The target was a DUF1801 domain-containing protein with the sequence: MAERVKLDEYLGDYPRDIQILSRKLRDLILDIEPEFDEVIRWNNLTYGRGKMLMAIVIHKKHLNLEFANGRSLVESGFPLEGTGKNLRHLKILTEPDLESDLLRKIIKKIHRNRFK

The starting binder was a nanobody (VHH) with the sequence: QVQLVESGGGSVQAGGSLRLSCAASGQISSIFAMGWFRQAPGKEREGVAALVVENGNTYYADSVKGRFTVSLDNAKNTVYLQMNSLKPEDTALYYCAAGTSRFAEWRNANEWDYWGQGTQVTVSA

Computed backbone of the complex, before any changes:
Amino acid sequence: MAERVKLDEYLGDYPRDIQILSRKLRDLILDIEPEFDEVIRWNNLTYGRGKMLMAIVIHKKHLNLEFANGRSLVESGFPLEGTGKNLRHLKILTEPDLESDLLRKIIKKIHRNRFK
Amino acid sequence: QVQLVESGGGSVQAGGSLRLSCAASGQISSIFAMGWFRQAPGKEREGVAALVVENGNTYYADSVKGRFTVSLDNAKNTVYLQMNSLKPEDTALYYCAAGTSRFAEWRNANEWDYWGQGTQVTVSA
Repeated sequence: MAERVKLDEYLGDYPRDIQILSRKLRDLILDIEPEFDEVIRWNNLTYGRGKMLMAIVIHKKHLNLEFANGRSLVESGFPLEGTGKNLRHLKILTEPDLESDLLRKIIKKIHRNRFK
Repeated sequence: QVQLVESGGGSVQAGGSLRLSCAASGQISSIFAMGWFRQAPGKEREGVAALVVENGNTYYADSVKGRFTVSLDNAKNTVYLQMNSLKPEDTALYYCAAGTSRFAEWRNANEWDYWGQGTQVTVSA
């Protein structure tokens, strides 16, 4: 069985708008990647199977969805932010950002890359 | 690459205190977290404490909570381990470590990228 975090307990101290965004983003990730484990690493919700590939990082007024192999995604044409060697992120400010085709395409790309 | 140099080890009686230091140099902009591990004779290396450089968040093994404090001096690129109320069970070779991945499990030594040579801490009864 894939691991899951007790999400109500994890989010209980955050503002309501952050809680809503986090729940929706987490549900989107797990809908595309139902086999992923959900664990806490460095106080962040972190997702992967064997290797951790994505993390939801909560900031004061937004989330970053961070990607372990983010440079590879940028090289594939996705417009991600970040200056690290491999780590890149996508900023999620509002619920409409969760409906973007870009976000879904990135997560589906990561899903397809797992089967190469 | 990143170089890590520990100092501050030594011998102390139970109940005493020591402060370990670890200076980082080289490509330090890549460091996400710094931490301390320890290894007693015949045992596996275990995570003691960790600190995220960006935000200062800290993590501790249950066996040291309330007694040990990890901290960072950004100006000196130096992480410290303040060890209070030391017990004979704290006797070990203490290693500084640096990691570059926010996806790593901090307690798992295999997920850290750079290591110091270690400094001995001996706590006598």

The site had two main features. Target W42, in a loop, was surrounded by binder F32 and A33 from CDR1, A50, V52 and Y59 from CDR2, and W106 and W112 from CDR3. Nearby, binder F103 in CDR3 lay against a largely nonpolar patch of strand and loop residues: target T46, M52, L53, M54, A55, E66, F67, A68 and L87. Salt bridges also joined binder R102 to target E66 and binder E105 to target R41. Numbering is sequential along each chain and follows no antibody scheme.

All structures and binding effects described here were predicted by computation, and none was measured in a laboratory. Each design was made from the best one so far, the working design, and its substitutions were kept only if it scored above that parent.

## Design 1: V52→T and E105→D

With V52→T and E105→D, the nanobody scored about level with the working design. Threonine, close to valine in shape, still rested against target W42. The shorter aspartate kept touching target R41 but lost the salt bridge, which suggested that this ion pair was not essential. Neither substitution was kept.

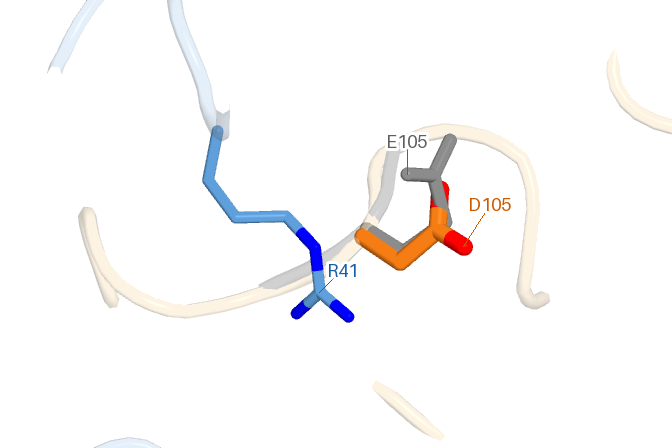
E105→D beside target R41, with the old side chain in gray, the new one in orange and the target in blue. Only one of the repeated predictions is pictured each time, with dashes for its possible hydrogen bonds; the text follows the consensus of the predictions, so the two can differ.

## Design 2: V52→I and F103→Y

V52→I and F103→Y together scored far below the working design, and the nanobody could no longer be placed reliably on the target. Isoleucine added a carbon beside target W42, while tyrosine added a hydroxyl to the ring that had covered the nonpolar patch. Burying a hydroxyl without a partner is costly, but crowding at either position was also possible.

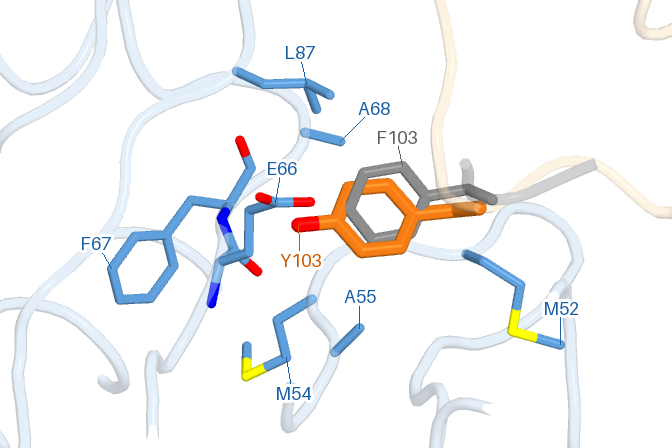
F103→Y with target M52, M54, A55, E66, F67, A68 and L87.

## Design 3: F103→N and A104→S

The design carrying F103→N and A104→S scored far below the working design. No dependable binding geometry emerged. Binder A104 had bonded to target W42 through its backbone, which serine could in principle also do. The likelier difficulty was asparagine, a small, polar replacement for a ring that had lain against target M52, L53 and M54.

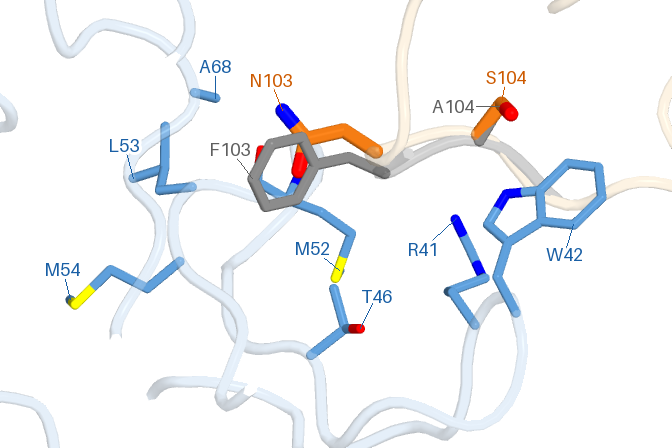
F103→N and A104→S laid onto the working design's pose, with target R41, W42, T46, M52, L53, M54 and A68.

## Design 4: Y59→I and W106→P

Combining Y59→I with W106→P gave a design that scored far below the working design, with its position on the target uncertain. Both original aromatic side chains had touched target W42, and Y59 had also hydrogen-bonded to target N43. Isoleucine cannot make a side-chain hydrogen bond, and proline may have distorted CDR3 as well as removing a broad contact surface.

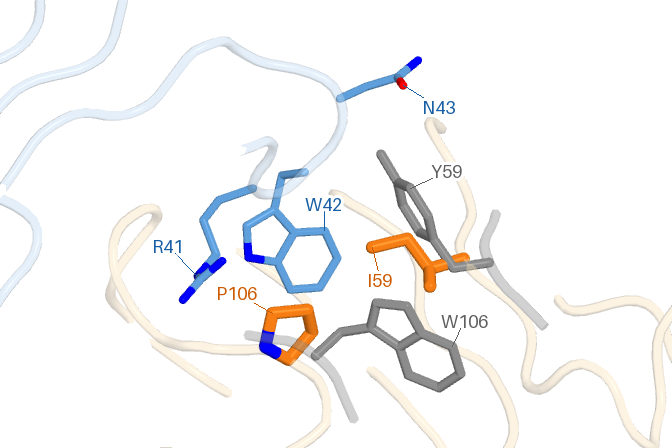
Y59→I and W106→P near target R41, W42 and N43.

## Design 5: Y59→K and W112→R

Y59→K with W112→R scored far below the working design. Two aromatic neighbours of target W42 became flexible, positively charged residues, probably poorer at enclosing its indole ring. The complex was too uncertain to show what either new side chain did.

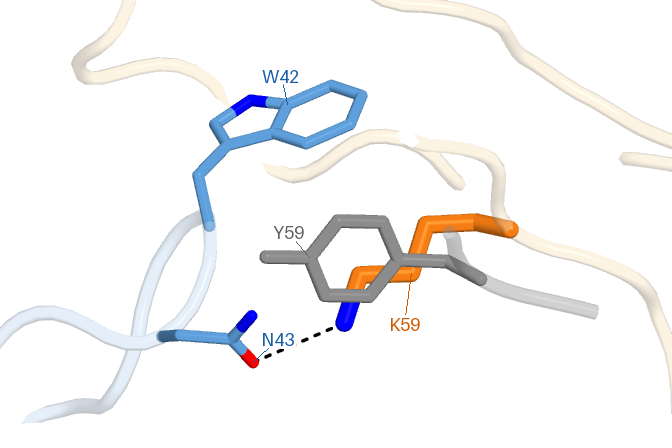
Y59→K beside target W42 and N43.

## Design 6: Y59→T and R102→W

After Y59→T and R102→W, the nanobody scored far below the working design and had no well-defined placement. Threonine was probably too short to reproduce the tyrosine's contacts with target W42 and N43. Tryptophan put a bulky, neutral ring where arginine had paired with target E66. Either change could have contributed.

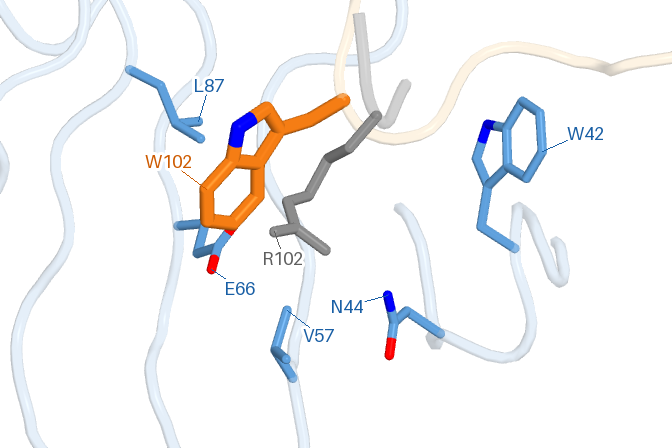
R102→W laid onto the working design's pose, with target W42, N44, V57, E66 and L87.

## Design 7: N57→R and Y59→K

The CDR2 substitutions N57→R and Y59→K scored below the working design, again without a trustworthy arrangement of the two chains. Binder N57 had only grazed target N43, whereas Y59 had engaged both N43 and W42. Losing the tyrosine therefore seemed the greater disturbance, although two new positive charges so close together might also have mattered.

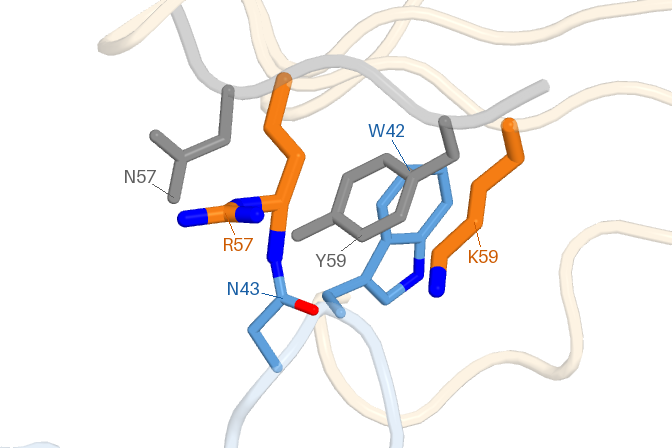
Y59→K and N57→R with target W42 and N43.

## Design 8: N57→R and E105→D

When N57→R was paired with E105→D, the result scored below the working design. Arginine brushed target N43 as lightly as asparagine had. Aspartate again touched target R41 without a salt bridge, and binder F103 lost its contact with target E66. Since E105→D had been tolerated in design 1, the arginine or the combination may have been responsible, though the contacts at binder position 57 did not show why.

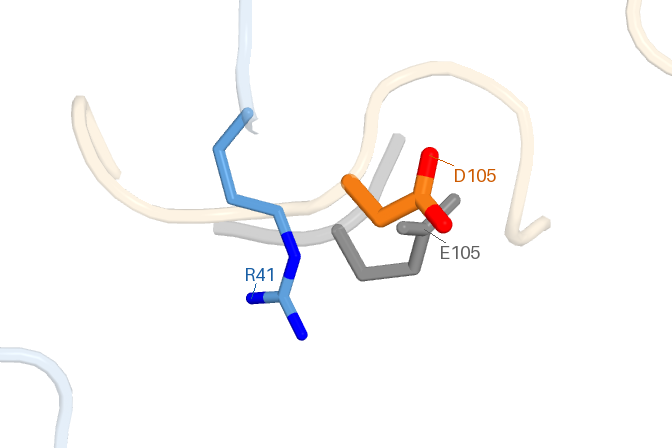
E105→D next to target R41.

## Design 9: V52→S and F103→A

A design with V52→S and F103→A scored far below the working design. Both substitutions removed nonpolar surface, and no reliable complex was predicted. Serine offered less to target W42, and alanine left only a methyl group to face the broad patch that phenylalanine had covered.

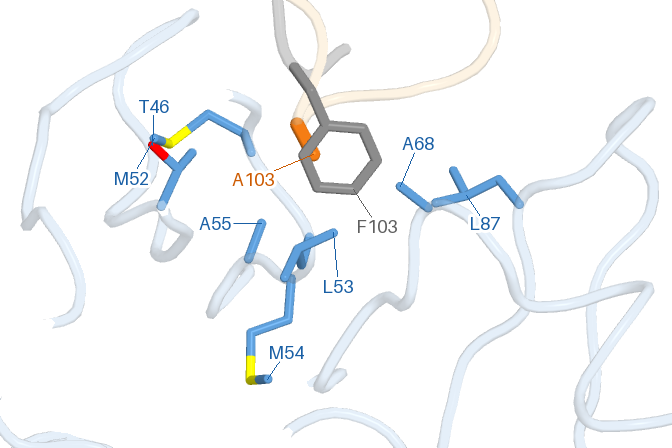
F103→A with target T46, M52, L53, M54, A55, A68 and L87.

## Design 10: V52→T and Y59→H

V52→T and Y59→H scored below the working design and left the binding geometry unresolved. The tolerance of V52→T in design 1 pointed toward histidine as the cause. Its ring is aromatic but smaller and more polar than tyrosine's, and may have spanned target W42 and N43 less well.

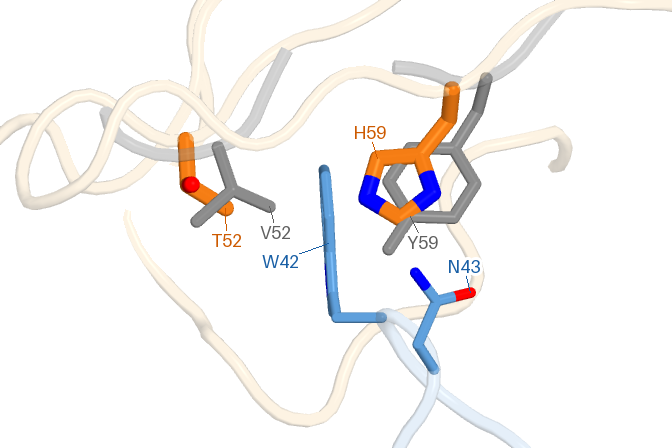
Y59→H and V52→T beside target W42 and N43.

## Design 11: A104→S and E111→D

With A104→S and E111→D in CDR3, the nanobody scored above the working design. Serine preserved the backbone hydrogen bond to target W42 and added a second bond to the same residue. Binder D111 made glancing contact with target R41, where glutamate had made no steady contact with the target. The extra hydrogen bond was the more plausible benefit, although neither change was tested alone. The result also pointed to F103→N as the problem in design 3. Both S104 and D111 were carried forward.

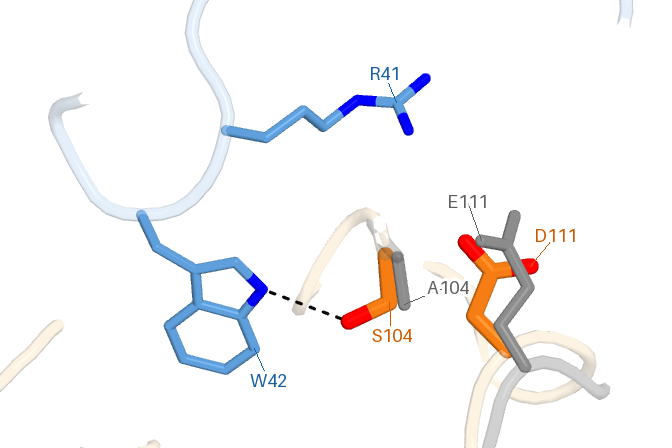
A104→S and E111→D with target R41 and W42.

## Design 12: Y59→M and W112→R

Y59→M with W112→R scored below the new working design. Both replacements still lay against target W42, as long side chains can, but methionine gave up the tyrosine's packing and hydrogen bond with target N43. That loss, or the exchange of two rigid rings for flexible chains, could account for the decline.

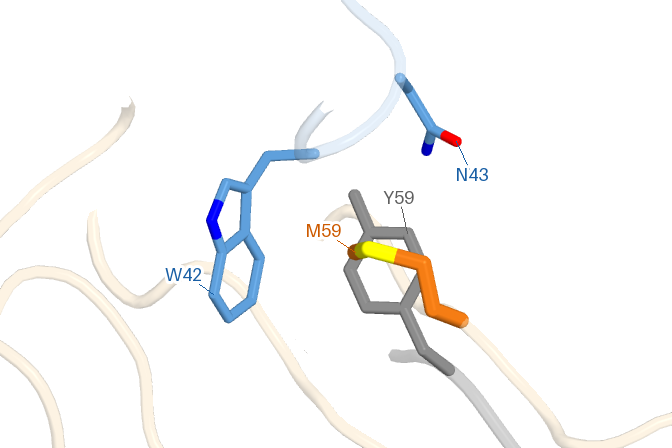
Y59→M near target W42 and N43.

## Design 13: Y59→D and R102→L

The pair Y59→D and R102→L scored far below the working design, and the prediction gave no firm placement. Aspartate brought a short, charged group to a position that had packed against target W42, probably a poor match. Leucine could not keep the salt bridge to target E66, but its share of the outcome was unclear.

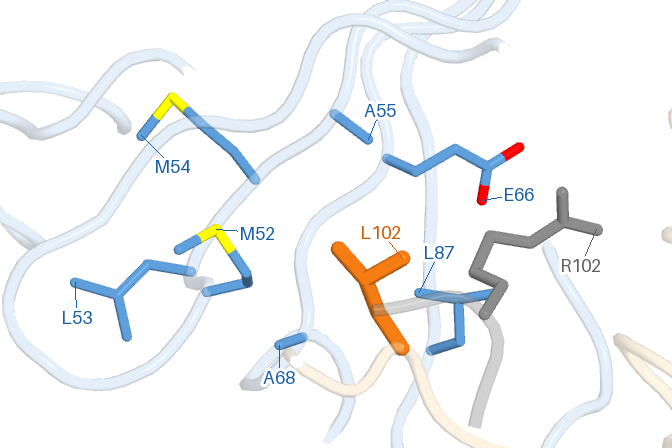
R102→L with target M52, L53, M54, A55, E66, A68 and L87.

## Design 14: A50→V and R102→I

Introducing A50→V and R102→I produced a design that scored above the working design. Valine kept alanine's contact with target W42 and may have filled the space beside the indole more fully. Isoleucine gave up the salt bridge but still touched target E66 and also reached target L87. An exposed ion pair often contributes little because water competes for both charges, so nonpolar packing may have been a good exchange. The two effects could not be separated, and both substitutions entered the working design.

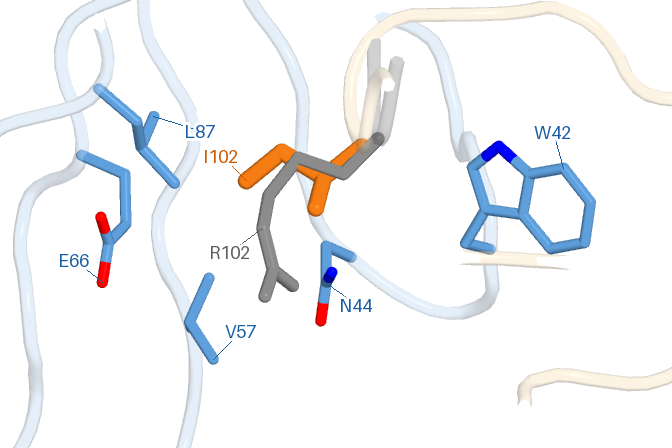
R102→I with target W42, N44, V57, E66 and L87.

## Design 15: Y59→H and F103→W

Y59→H and F103→W scored far below the working design, with no credible model of the complex. In the working design, binder F103 still covered the nonpolar patch, now without target T46, and made a backbone hydrogen bond to target R41. Tryptophan may have been too large for that space. Histidine, already suspect from design 10, may have added to the loss.

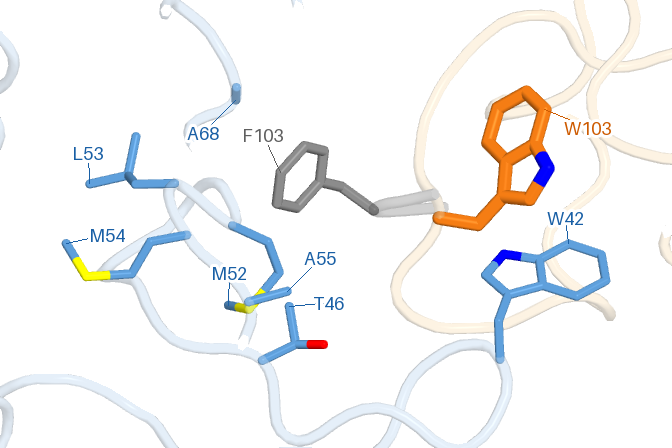
F103→W laid onto the working design's pose, with target W42, T46, M52, L53, M54, A55 and A68.

## Design 16: V52→M and Y59→F

The design bearing V52→M and Y59→F scored about the same as the working design. The binder's new methionine maintained contact with target W42. Phenylalanine lay against target W42 and N43 as tyrosine had, but without the hydrogen bond. This suggested that the six-membered ring mattered more than its hydroxyl, unless methionine had offset a loss. The working design stayed unchanged.

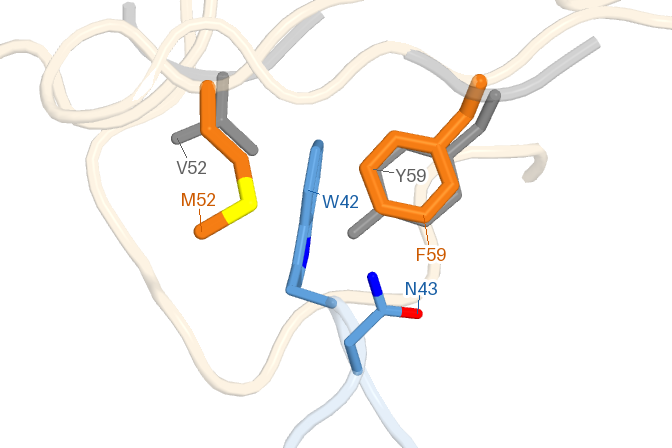
Y59→F and V52→M beside target W42 and N43.

## Design 17: I102→W and F103→Y

With I102→W and F103→Y, the nanobody scored far below the working design and could not be positioned with confidence. Both original side chains had touched target E66 and L87, so enlarging them together may have crowded that surface. Each new residue had also appeared in an earlier design that fared badly, though never alone.

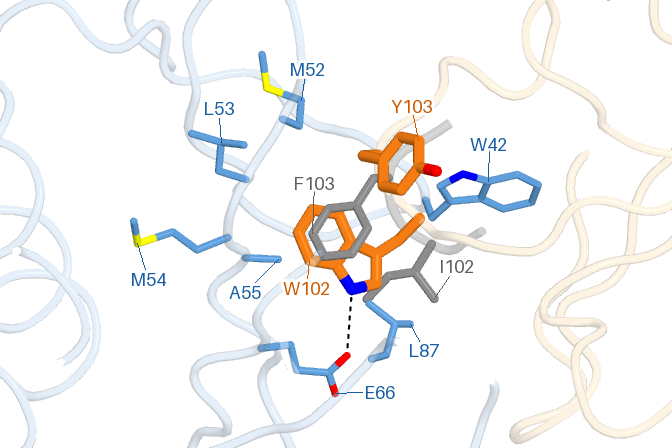
I102→W and F103→Y with target W42, M52, L53, M54, A55, E66 and L87.

## Design 18: V52→I and F103→V

V52→I combined with F103→V scored far below the working design, and its contacts could not be assigned. Valine is nonpolar but probably lacked the reach and flat face needed to cover the patch around target M52, A68 and L87. Binder position 52 had accepted threonine and methionine beside target W42, making the lost ring the likelier cause, although isoleucine could not be cleared.

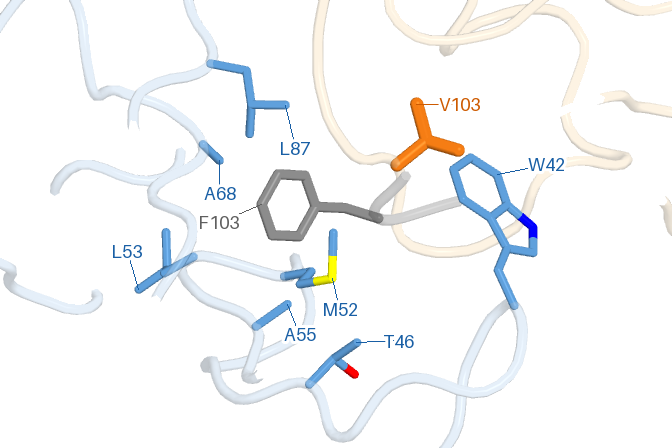
F103→V with target W42, T46, M52, L53, A55, A68 and L87.

## What the target favored

The best design overall was design 14, which carried A50→V, R102→I, A104→S and E111→D. It scored far above the starting nanobody, and its interface was predicted with confidence.

Its sequence was: QVQLVESGGGSVQAGGSLRLSCAASGQISSIFAMGWFRQAPGKEREGVAVLVVENGNTYYADSVKGRFTVSLDNAKNTVYLQMNSLKPEDTALYYCAAGTSIFSEWRNANDWDYWGQGTQVTVSA

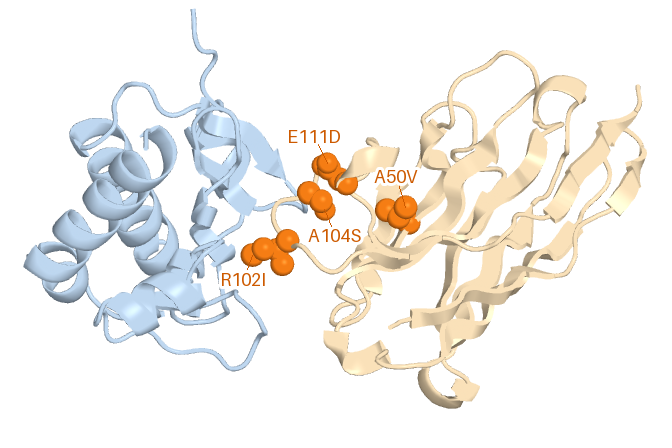
The whole final complex, with the target in pale blue, the binder in pale orange and the side chains that differ from the start as orange spheres.

The predictions favored phenylalanine at binder position 103, against the patch formed by target M52 to A55, E66 to A68 and L87. Every design with a smaller, larger or more polar residue there scored far below its parent, although each also carried a second substitution. At neighbouring binder position 102, the best design had isoleucine reaching target L87 and needed no salt bridge to target E66.

They also favored a largely nonpolar, aromatic enclosure for target W42, built from binder F32, A33, V50, V52, Y59, W106 and W112, with S104 supplying hydrogen bonds. Binder position 59 did best with tyrosine or phenylalanine spanning target W42 and N43, while position 52 accepted valine, threonine or methionine. Binder E105 retained its salt bridge to target R41, though this appeared less important than the aromatic packing.

The changes to avoid, on these predictions, were replacing binder F103 and removing the six-membered ring at position 59. With less certainty, they also argued against tryptophan at 102, arginine at 57, and giving up W106 or W112.